The target was the archaeal protein translation factor SUI1 homolog: MPEICPKCGLPKEICACDILDKEEVRKIKVYATKKRFRKLVTIIEGLDGERLEQTAKELKQKLACGGTVKDGVIILQGNHTQKMKAMLKAQNYPEESITVIYGLN

The starting antibody Fv, numbered sequentially along each chain, was: VH: QVQLVQSGAEVKKPGASVKVSCKASGYTSSDRAIHWVRQAPGQGLEWMGYILEYEDIIKYNEKFRGKATMTSDTSASTAYMELSSLRSDDTAVYYCARKTGYTSALAYWGQGTTVTVSS VL: DIVMTQSPSTLSASVGDRVTITCKASQDISNFLAWYQQKPGKAPKLLISDANKLQSGVPSRFSGSGSGTEFTLTISSLQPDDFATYFCQQSYSLPYTFGQGTKLEIK

The predicted pose of the binder on its target:
Amino acid sequence: MPEICPKCGLPKEICACDILDKEEVRKIKVYATKKRFRKLVTIIEGLDGERLEQTAKELKQKLACGGTVKDGVIILQGNHTQKMKAMLKAQNYPEESITVIYGLN
Amino acid sequence: QVQLVQSGAEVKKPGASVKVSCKASGYTSSDRAIHWVRQAPGQGLEWMGYILEYEDIIKYNEKFRGKATMTSDTSASTAYMELSSLRSDDTAVYYCARKTGYTSALAYWGQGTTVTVSS
Amino acid sequence: DIVMTQSPSTLSASVGDRVTITCKASQDISNFLAWYQQKPGKAPKLLISDANKLQSGVPSRFSGSGSGTEFTLTISSLQPDDFATYFCQQSYSLPYTFGQGTKLEIK
């Protein structure tokens, strides 16, 4: 009789709960900061690599702003912190995983 | 994997300057910020600031503004921290460190550079 | 600046003991807290990120908990290799700040 995962009810040889627990609970941090000399950027940290590029693409399109994606971080031109929680929720990120720090960081 | 290798120990007199280097080796990510942390003898850890050169972002802990100057040479995968107008209370171990890609915690640390300031 | 206060400053325990170190933030820092281990003459080593995320290669006897202003690091069964100083660190806002450290001494 195959061993059953008590969390999801699937046979343990196909269960991914340990992997999902590791990845799924990662927190998203959003803050604005000033580049050297002038411009504000919004930084989004904590996104996993699979969704990172698509999330960045949608944010840049909807905010009509430039930005880069590097090393698991999205950097957007301008201060978008006021809108960011709603925008990430609209992309199906859980609200409880999103922390927005208002004010310059 | 990723290693941060710092320049060797320095002994300086008050009033001098020192420039500590931090070279990333192994798998390279020149886009990641380099943080600097100091530890005075027998003391805890103090965050000094970070530099992310490709994005033109430098942040200093205000305690070290004017004392420390952070720069980088991204083509050489090397960050630098210069300490000016050295005083005996600048004696400490200086670490460089980097985050992992998924967290704001400092996952990779250099071995530390001891700077001793004595007359 | 956000002040991080650790307790106790020194902790003596025996191999096999369960030990708990606490870290209190002067304001809500959500879960942006890390735990580091430092042995004499060595750089700090990251143990726990985001309050409760065990880093790869860290023994499972280490765990973290808490959010907001109070956080704990727990070692479920103390081993001789766990003799070290432990630091918490907030990364919620600049400047990042560390707790003052907890020296764990093995009896």

All structures and binding effects described here were predicted by computer, and none was measured at the bench.

The first mutant, heavy-chain Arg32Asn, was predicted to be neutral. The arginine had rested against the target's Asp71 in a salt bridge, and the asparagine hydrogen-bonded to the same residue. An uncharged polar partner apparently served about as well here. The starting design remained the template, the best design so far and the basis for the next comparison.

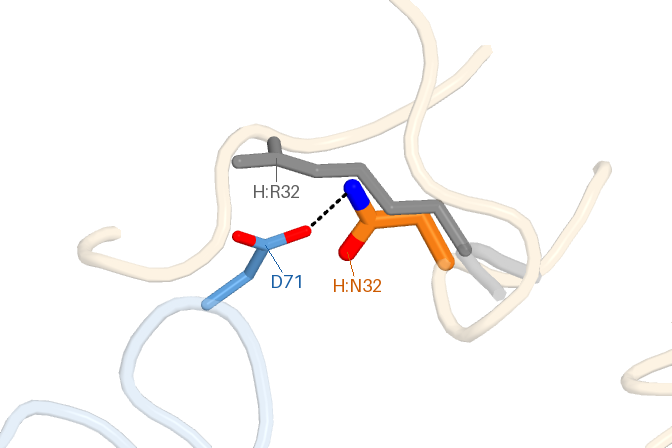
Heavy-chain Arg32Asn beside the target's Asp71, with the old side chain in gray, the new one in orange and the target in blue. In every panel, a dashed line is a polar contact in that particular model; only those that persist from model to model count as bonds in the text.

With heavy-chain Lys99Arg, computed binding went up. This CDR-H3 lysine had paired with the target's Glu45. Arginine instead engaged the target's loop residue Asp71, through a salt bridge and a hydrogen bond to its backbone. Heavy-chain Ala33 and Leu52 also gained contacts with Asp71, while heavy-chain Arg32 lost its salt bridge there. The broad guanidinium group can donate hydrogen bonds in several directions, which may have helped seat the loop. This mutant became the template.

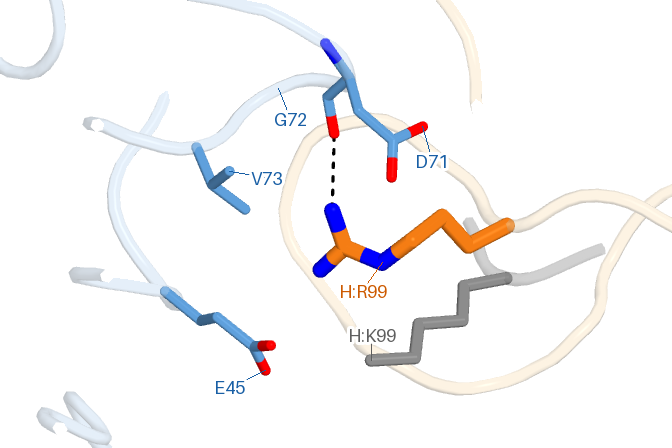
Heavy-chain Lys99Arg with the target's Glu45, Asp71, Gly72 and Val73.

Heavy-chain Glu55Tyr, in CDR-H2, made the modelled interface deteriorate sharply. The glutamate had held the target's Lys35 through a salt bridge and a backbone hydrogen bond, while lying against Lys70 and Ile75. The mutant could not be placed reliably on the target. Losing a negative charge between two lysines was a plausible cause.

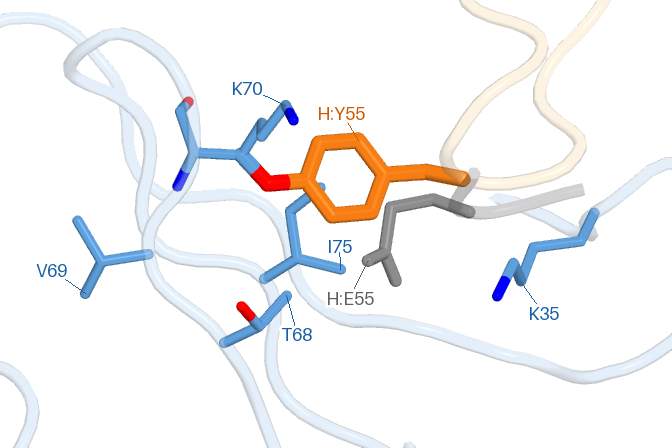
Heavy-chain Glu55Tyr among the target's Lys35, Thr68, Lys70 and Ile75.

Next door, heavy-chain Asp56Tyr left computed binding about the same. Tyrosine gave up the salt bridge to the target's Arg36 but kept the hydrogen bond between their backbones and the packing against Arg36 and Phe37. Heavy-chain Glu53 also gained a backbone hydrogen bond to Arg36, perhaps offsetting the loss. The replacement was not carried forward.

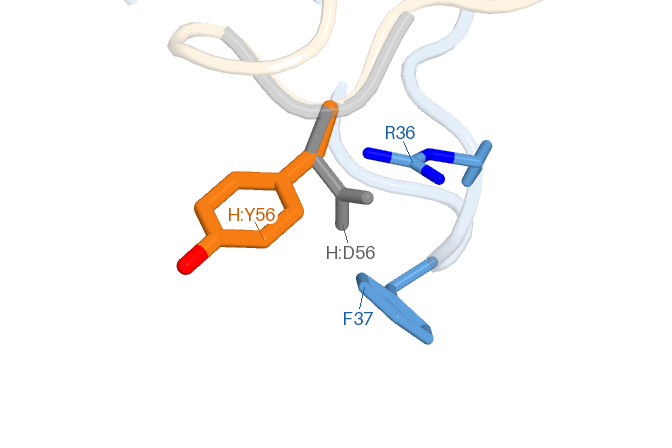
Heavy-chain Asp56Tyr next to the target's Arg36 and Phe37.

Heavy-chain Glu55Leu was predicted to be strongly deleterious, and it gave no dependable bound structure. Leucine could in principle have suited the target's Ile75, but it had no charge to offer Lys35. Hydrophobic packing alone seemed insufficient at this position.

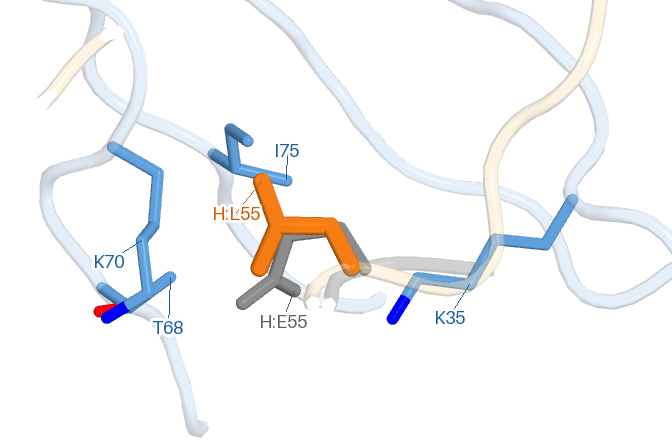
Heavy-chain Glu55Leu laid onto the template's pose, near the target's Lys35, Thr68, Lys70 and Ile75.

Computed binding went down steeply with heavy-chain Glu55Asp, whose position on the target was also uncertain. Aspartate preserved the charge and was only one methylene shorter. Together with the tyrosine and leucine results, this suggested that the site needed both a carboxylate and the reach to bring it to the target's Lys35.

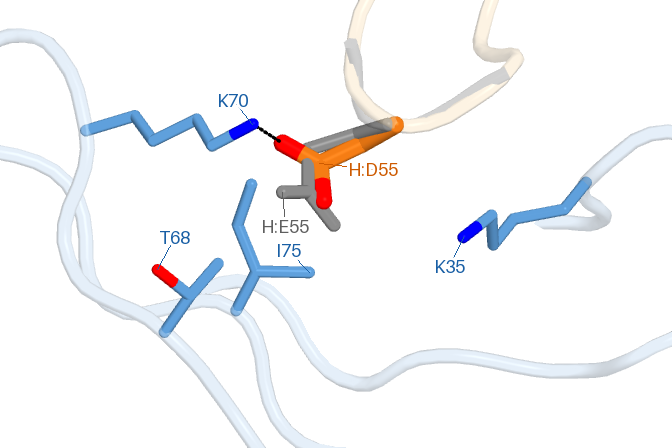
Heavy-chain Glu55Asp with the target's Lys35, Thr68, Lys70 and Ile75.

In CDR-H1, heavy-chain Ala33Asn caused a large deterioration of the modelled interface. The alanine had used its backbone to hydrogen-bond to the target's Asp71. A larger side chain may have crowded that close approach, although no trustworthy pose was available to confirm it.

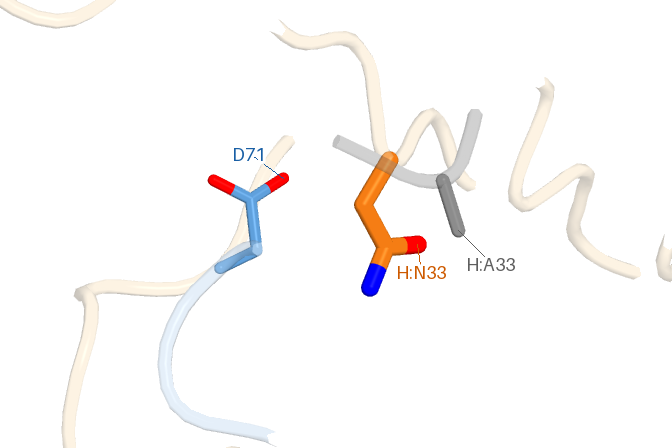
Heavy-chain Ala33Asn beside the target's Asp71.

Heavy-chain Asp31Tyr was predicted to be deleterious. Tyrosine still lay against the target's Lys70, but the main-chain hydrogen bond with Asp71 disappeared. Asp71 also lost its packing with heavy-chain Leu52 and its salt bridge with heavy-chain Arg99, pairing again with heavy-chain Arg32. The bulky ring seemed to have disturbed the arrangement around this target loop, and the template kept its aspartate.

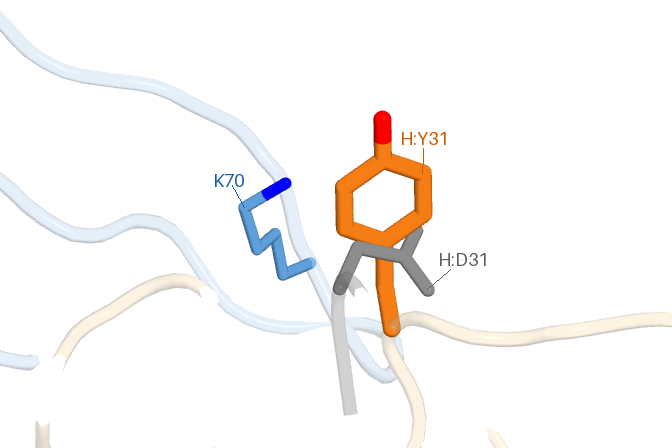
Heavy-chain Asp31Tyr against the target's Lys70.

Light-chain Asn31Lys sent computed binding far down. This CDR-L1 asparagine had packed against the target's Lys27, and the mutant had no well-defined bound position. A longer, positively charged side chain may have been a poor neighbour for that lysine.

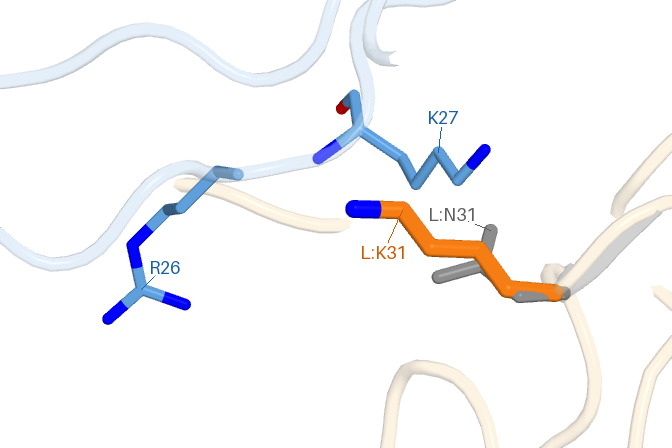
Light-chain Asn31Lys laid onto the template's pose, near the target's Arg26 and Lys27.

Light-chain Ser30Ala was predicted to be neutral. Serine had only grazed the target's Lys27 and Thr99, and alanine kept a faint contact with Thr99. The hydroxyl appeared to contribute little, and the template stayed as it was.

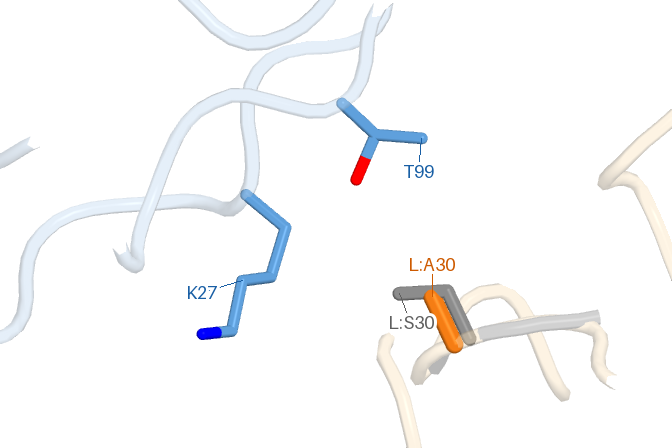
Light-chain Ser30Ala with the target's Lys27 and Thr99.

The modelled interface held steady with light-chain Tyr92Leu, in CDR-L3. Leucine no longer packed against the target's Thr99, but it retained the contact with Ile101 and the backbone hydrogen bond to Lys29. An aliphatic side chain could apparently stand in for the ring. The replacement was not adopted.

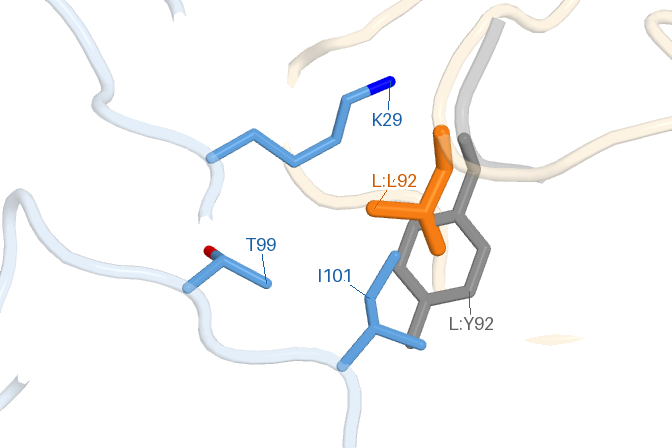
Light-chain Tyr92Leu among the target's Lys29, Thr99 and Ile101.

With light-chain Leu94Asn, computed binding went down. The backbone hydrogen bond to the target's Asn105 survived, and the losses lay elsewhere. Heavy-chain Ala33 lost its hydrogen bond to the target's Asp71, heavy-chain Arg99 lost its salt bridge there, and heavy-chain Lys59 stopped packing against the target's Thr33. The antibody may have shifted as a whole, though the local contacts did not explain why. Leucine stayed in the template.

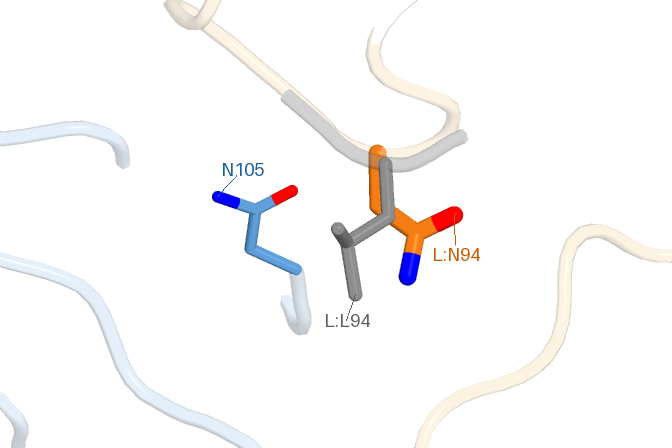
Light-chain Leu94Asn beside the target's Asn105.

Heavy-chain Glu55Phe was predicted to be highly deleterious, with no reliable docking arrangement. Like tyrosine and leucine, phenylalanine could not reproduce the salt bridge to the target's Lys35. The result fitted a need for glutamate's combination of charge and length.

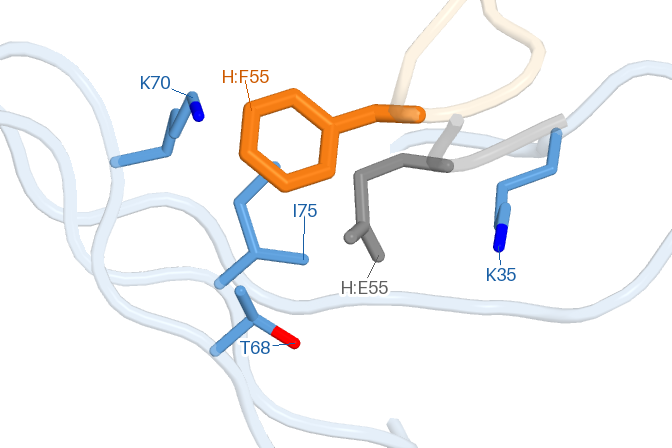
Heavy-chain Glu55Phe among the target's Lys35, Thr68, Lys70 and Ile75.

Light-chain Asn31Asp made the modelled interface deteriorate severely. An acid next to the target's Lys27 might have looked attractive, yet the mutant could not be positioned with confidence, and the known contacts did not explain the loss. Since both charges had fared badly here, simple repulsion could not be the whole story. The neutral amide itself may have mattered.

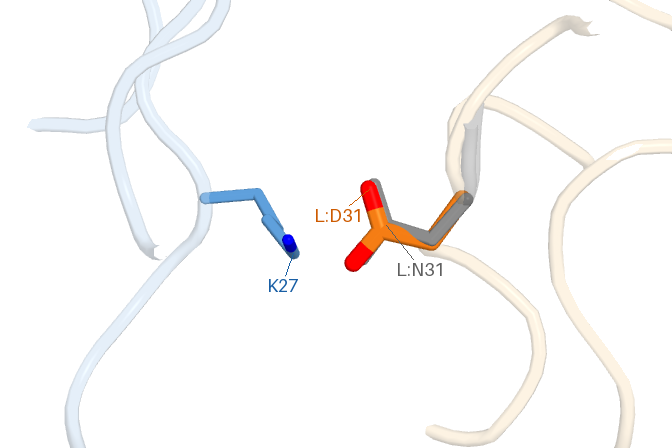
Light-chain Asn31Asp laid onto the template's pose, beside the target's Lys27.

For light-chain Ser30Arg, computed binding went down a long way, and no convincing complex emerged. Serine had made only glancing contacts, and alanine had been tolerated. Arginine may have been too large for the space, or its charge too close to the target's Lys27.

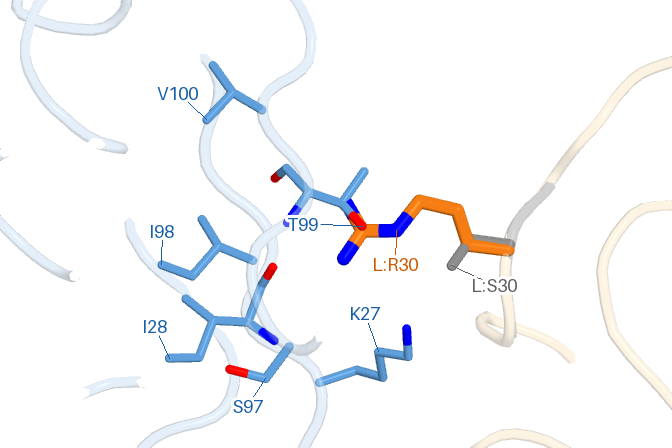
Light-chain Ser30Arg laid onto the template's pose, with the target's Lys27, Ile28 and Ser97 through Val100.

Heavy-chain Tyr54Glu was predicted to be beneficial. The CDR-H2 tyrosine had scarcely reached the target's Lys70, whereas glutamate packed against it. A flexible acidic side chain probably complemented this lysine-rich patch better than the ring had. The replacement joined heavy-chain Lys99Arg in the template.

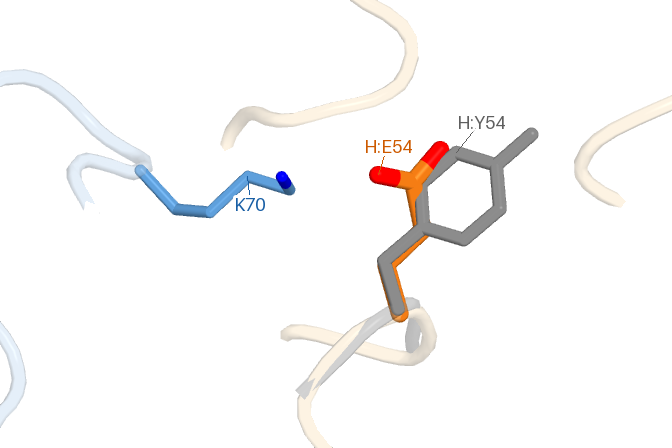
Heavy-chain Tyr54Glu next to the target's Lys70.

With light-chain Leu94Lys, the modelled interface improved. Lysine kept the backbone hydrogen bond to the target's Asn105, packed against that residue and added a hydrogen bond to the target's Tyr31. Meanwhile, heavy-chain Lys59 lost its contacts with the target's Thr33 and Lys34. Given the asparagine result, polarity alone seemed inadequate, and the gain probably came from a long aliphatic stem ending in a hydrogen-bond donor. This replacement was kept.

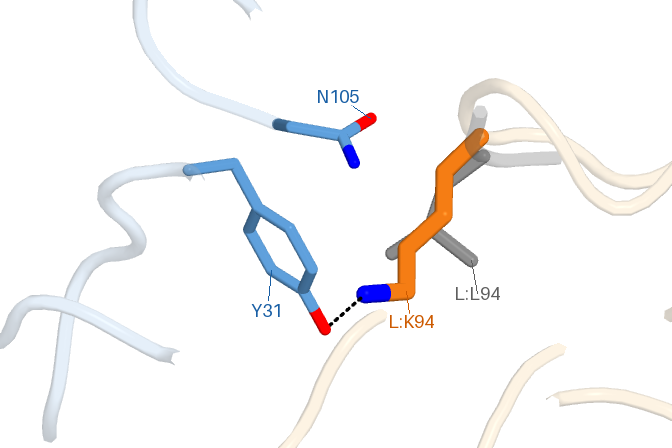
Light-chain Leu94Lys with the target's Tyr31 and Asn105.

The best design overall was heavy-chain Lys99Arg + heavy-chain Tyr54Glu + light-chain Leu94Lys. Its computed binding was far better than that of the starting antibody, and its interface was modelled with moderate confidence.

Its sequence was: VH: QVQLVQSGAEVKKPGASVKVSCKASGYTSSDRAIHWVRQAPGQGLEWMGYILEEEDIIKYNEKFRGKATMTSDTSASTAYMELSSLRSDDTAVYYCARRTGYTSALAYWGQGTTVTVSS VL: DIVMTQSPSTLSASVGDRVTITCKASQDISNFLAWYQQKPGKAPKLLISDANKLQSGVPSRFSGSGSGTEFTLTISSLQPDDFATYFCQQSYSKPYTFGQGTKLEIK

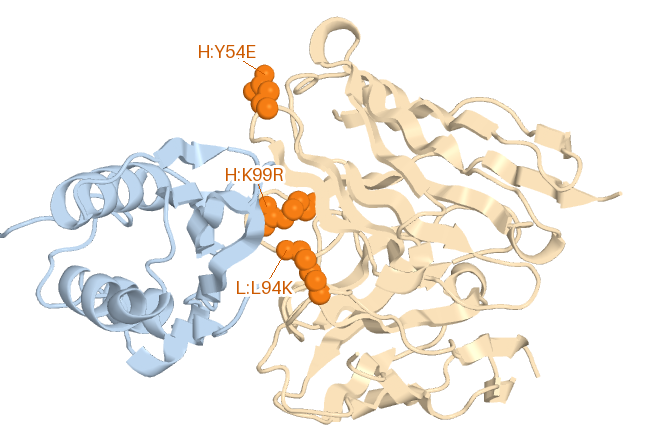
The whole final complex, with the target in pale blue, the antibody in pale orange and the side chains that differ from the start as orange spheres.

Taken together, the predictions favored acidic CDR-H2 side chains facing the target's lysines. Heavy-chain Glu55 paired with Lys35 and tolerated none of the replacements tried, while heavy-chain Glu54 formed a salt bridge with Lys70 in the final model. Around the target's Asp71, they favored arginine at heavy-chain position 99, a small alanine at 33 and aspartate over tyrosine at 31. Heavy-chain positions 32 and 56 made contacts but did not appear to need their charges.

On the light chain, the predictions favored a neutral Asn31 against the target's Lys27, a small residue at position 30, tyrosine or leucine at 92, and a lysine at 94 to reach the target's Tyr31 and Asn105. Heavy-chain Tyr102 and light-chain Phe32 supplied further packing but were never varied. The changes to avoid, on these predictions, were shortening or neutralizing heavy-chain Glu55, adding bulk at heavy-chain positions 31 and 33, putting either charge at light-chain position 31, and placing arginine at light-chain position 30 or asparagine at light-chain position 94.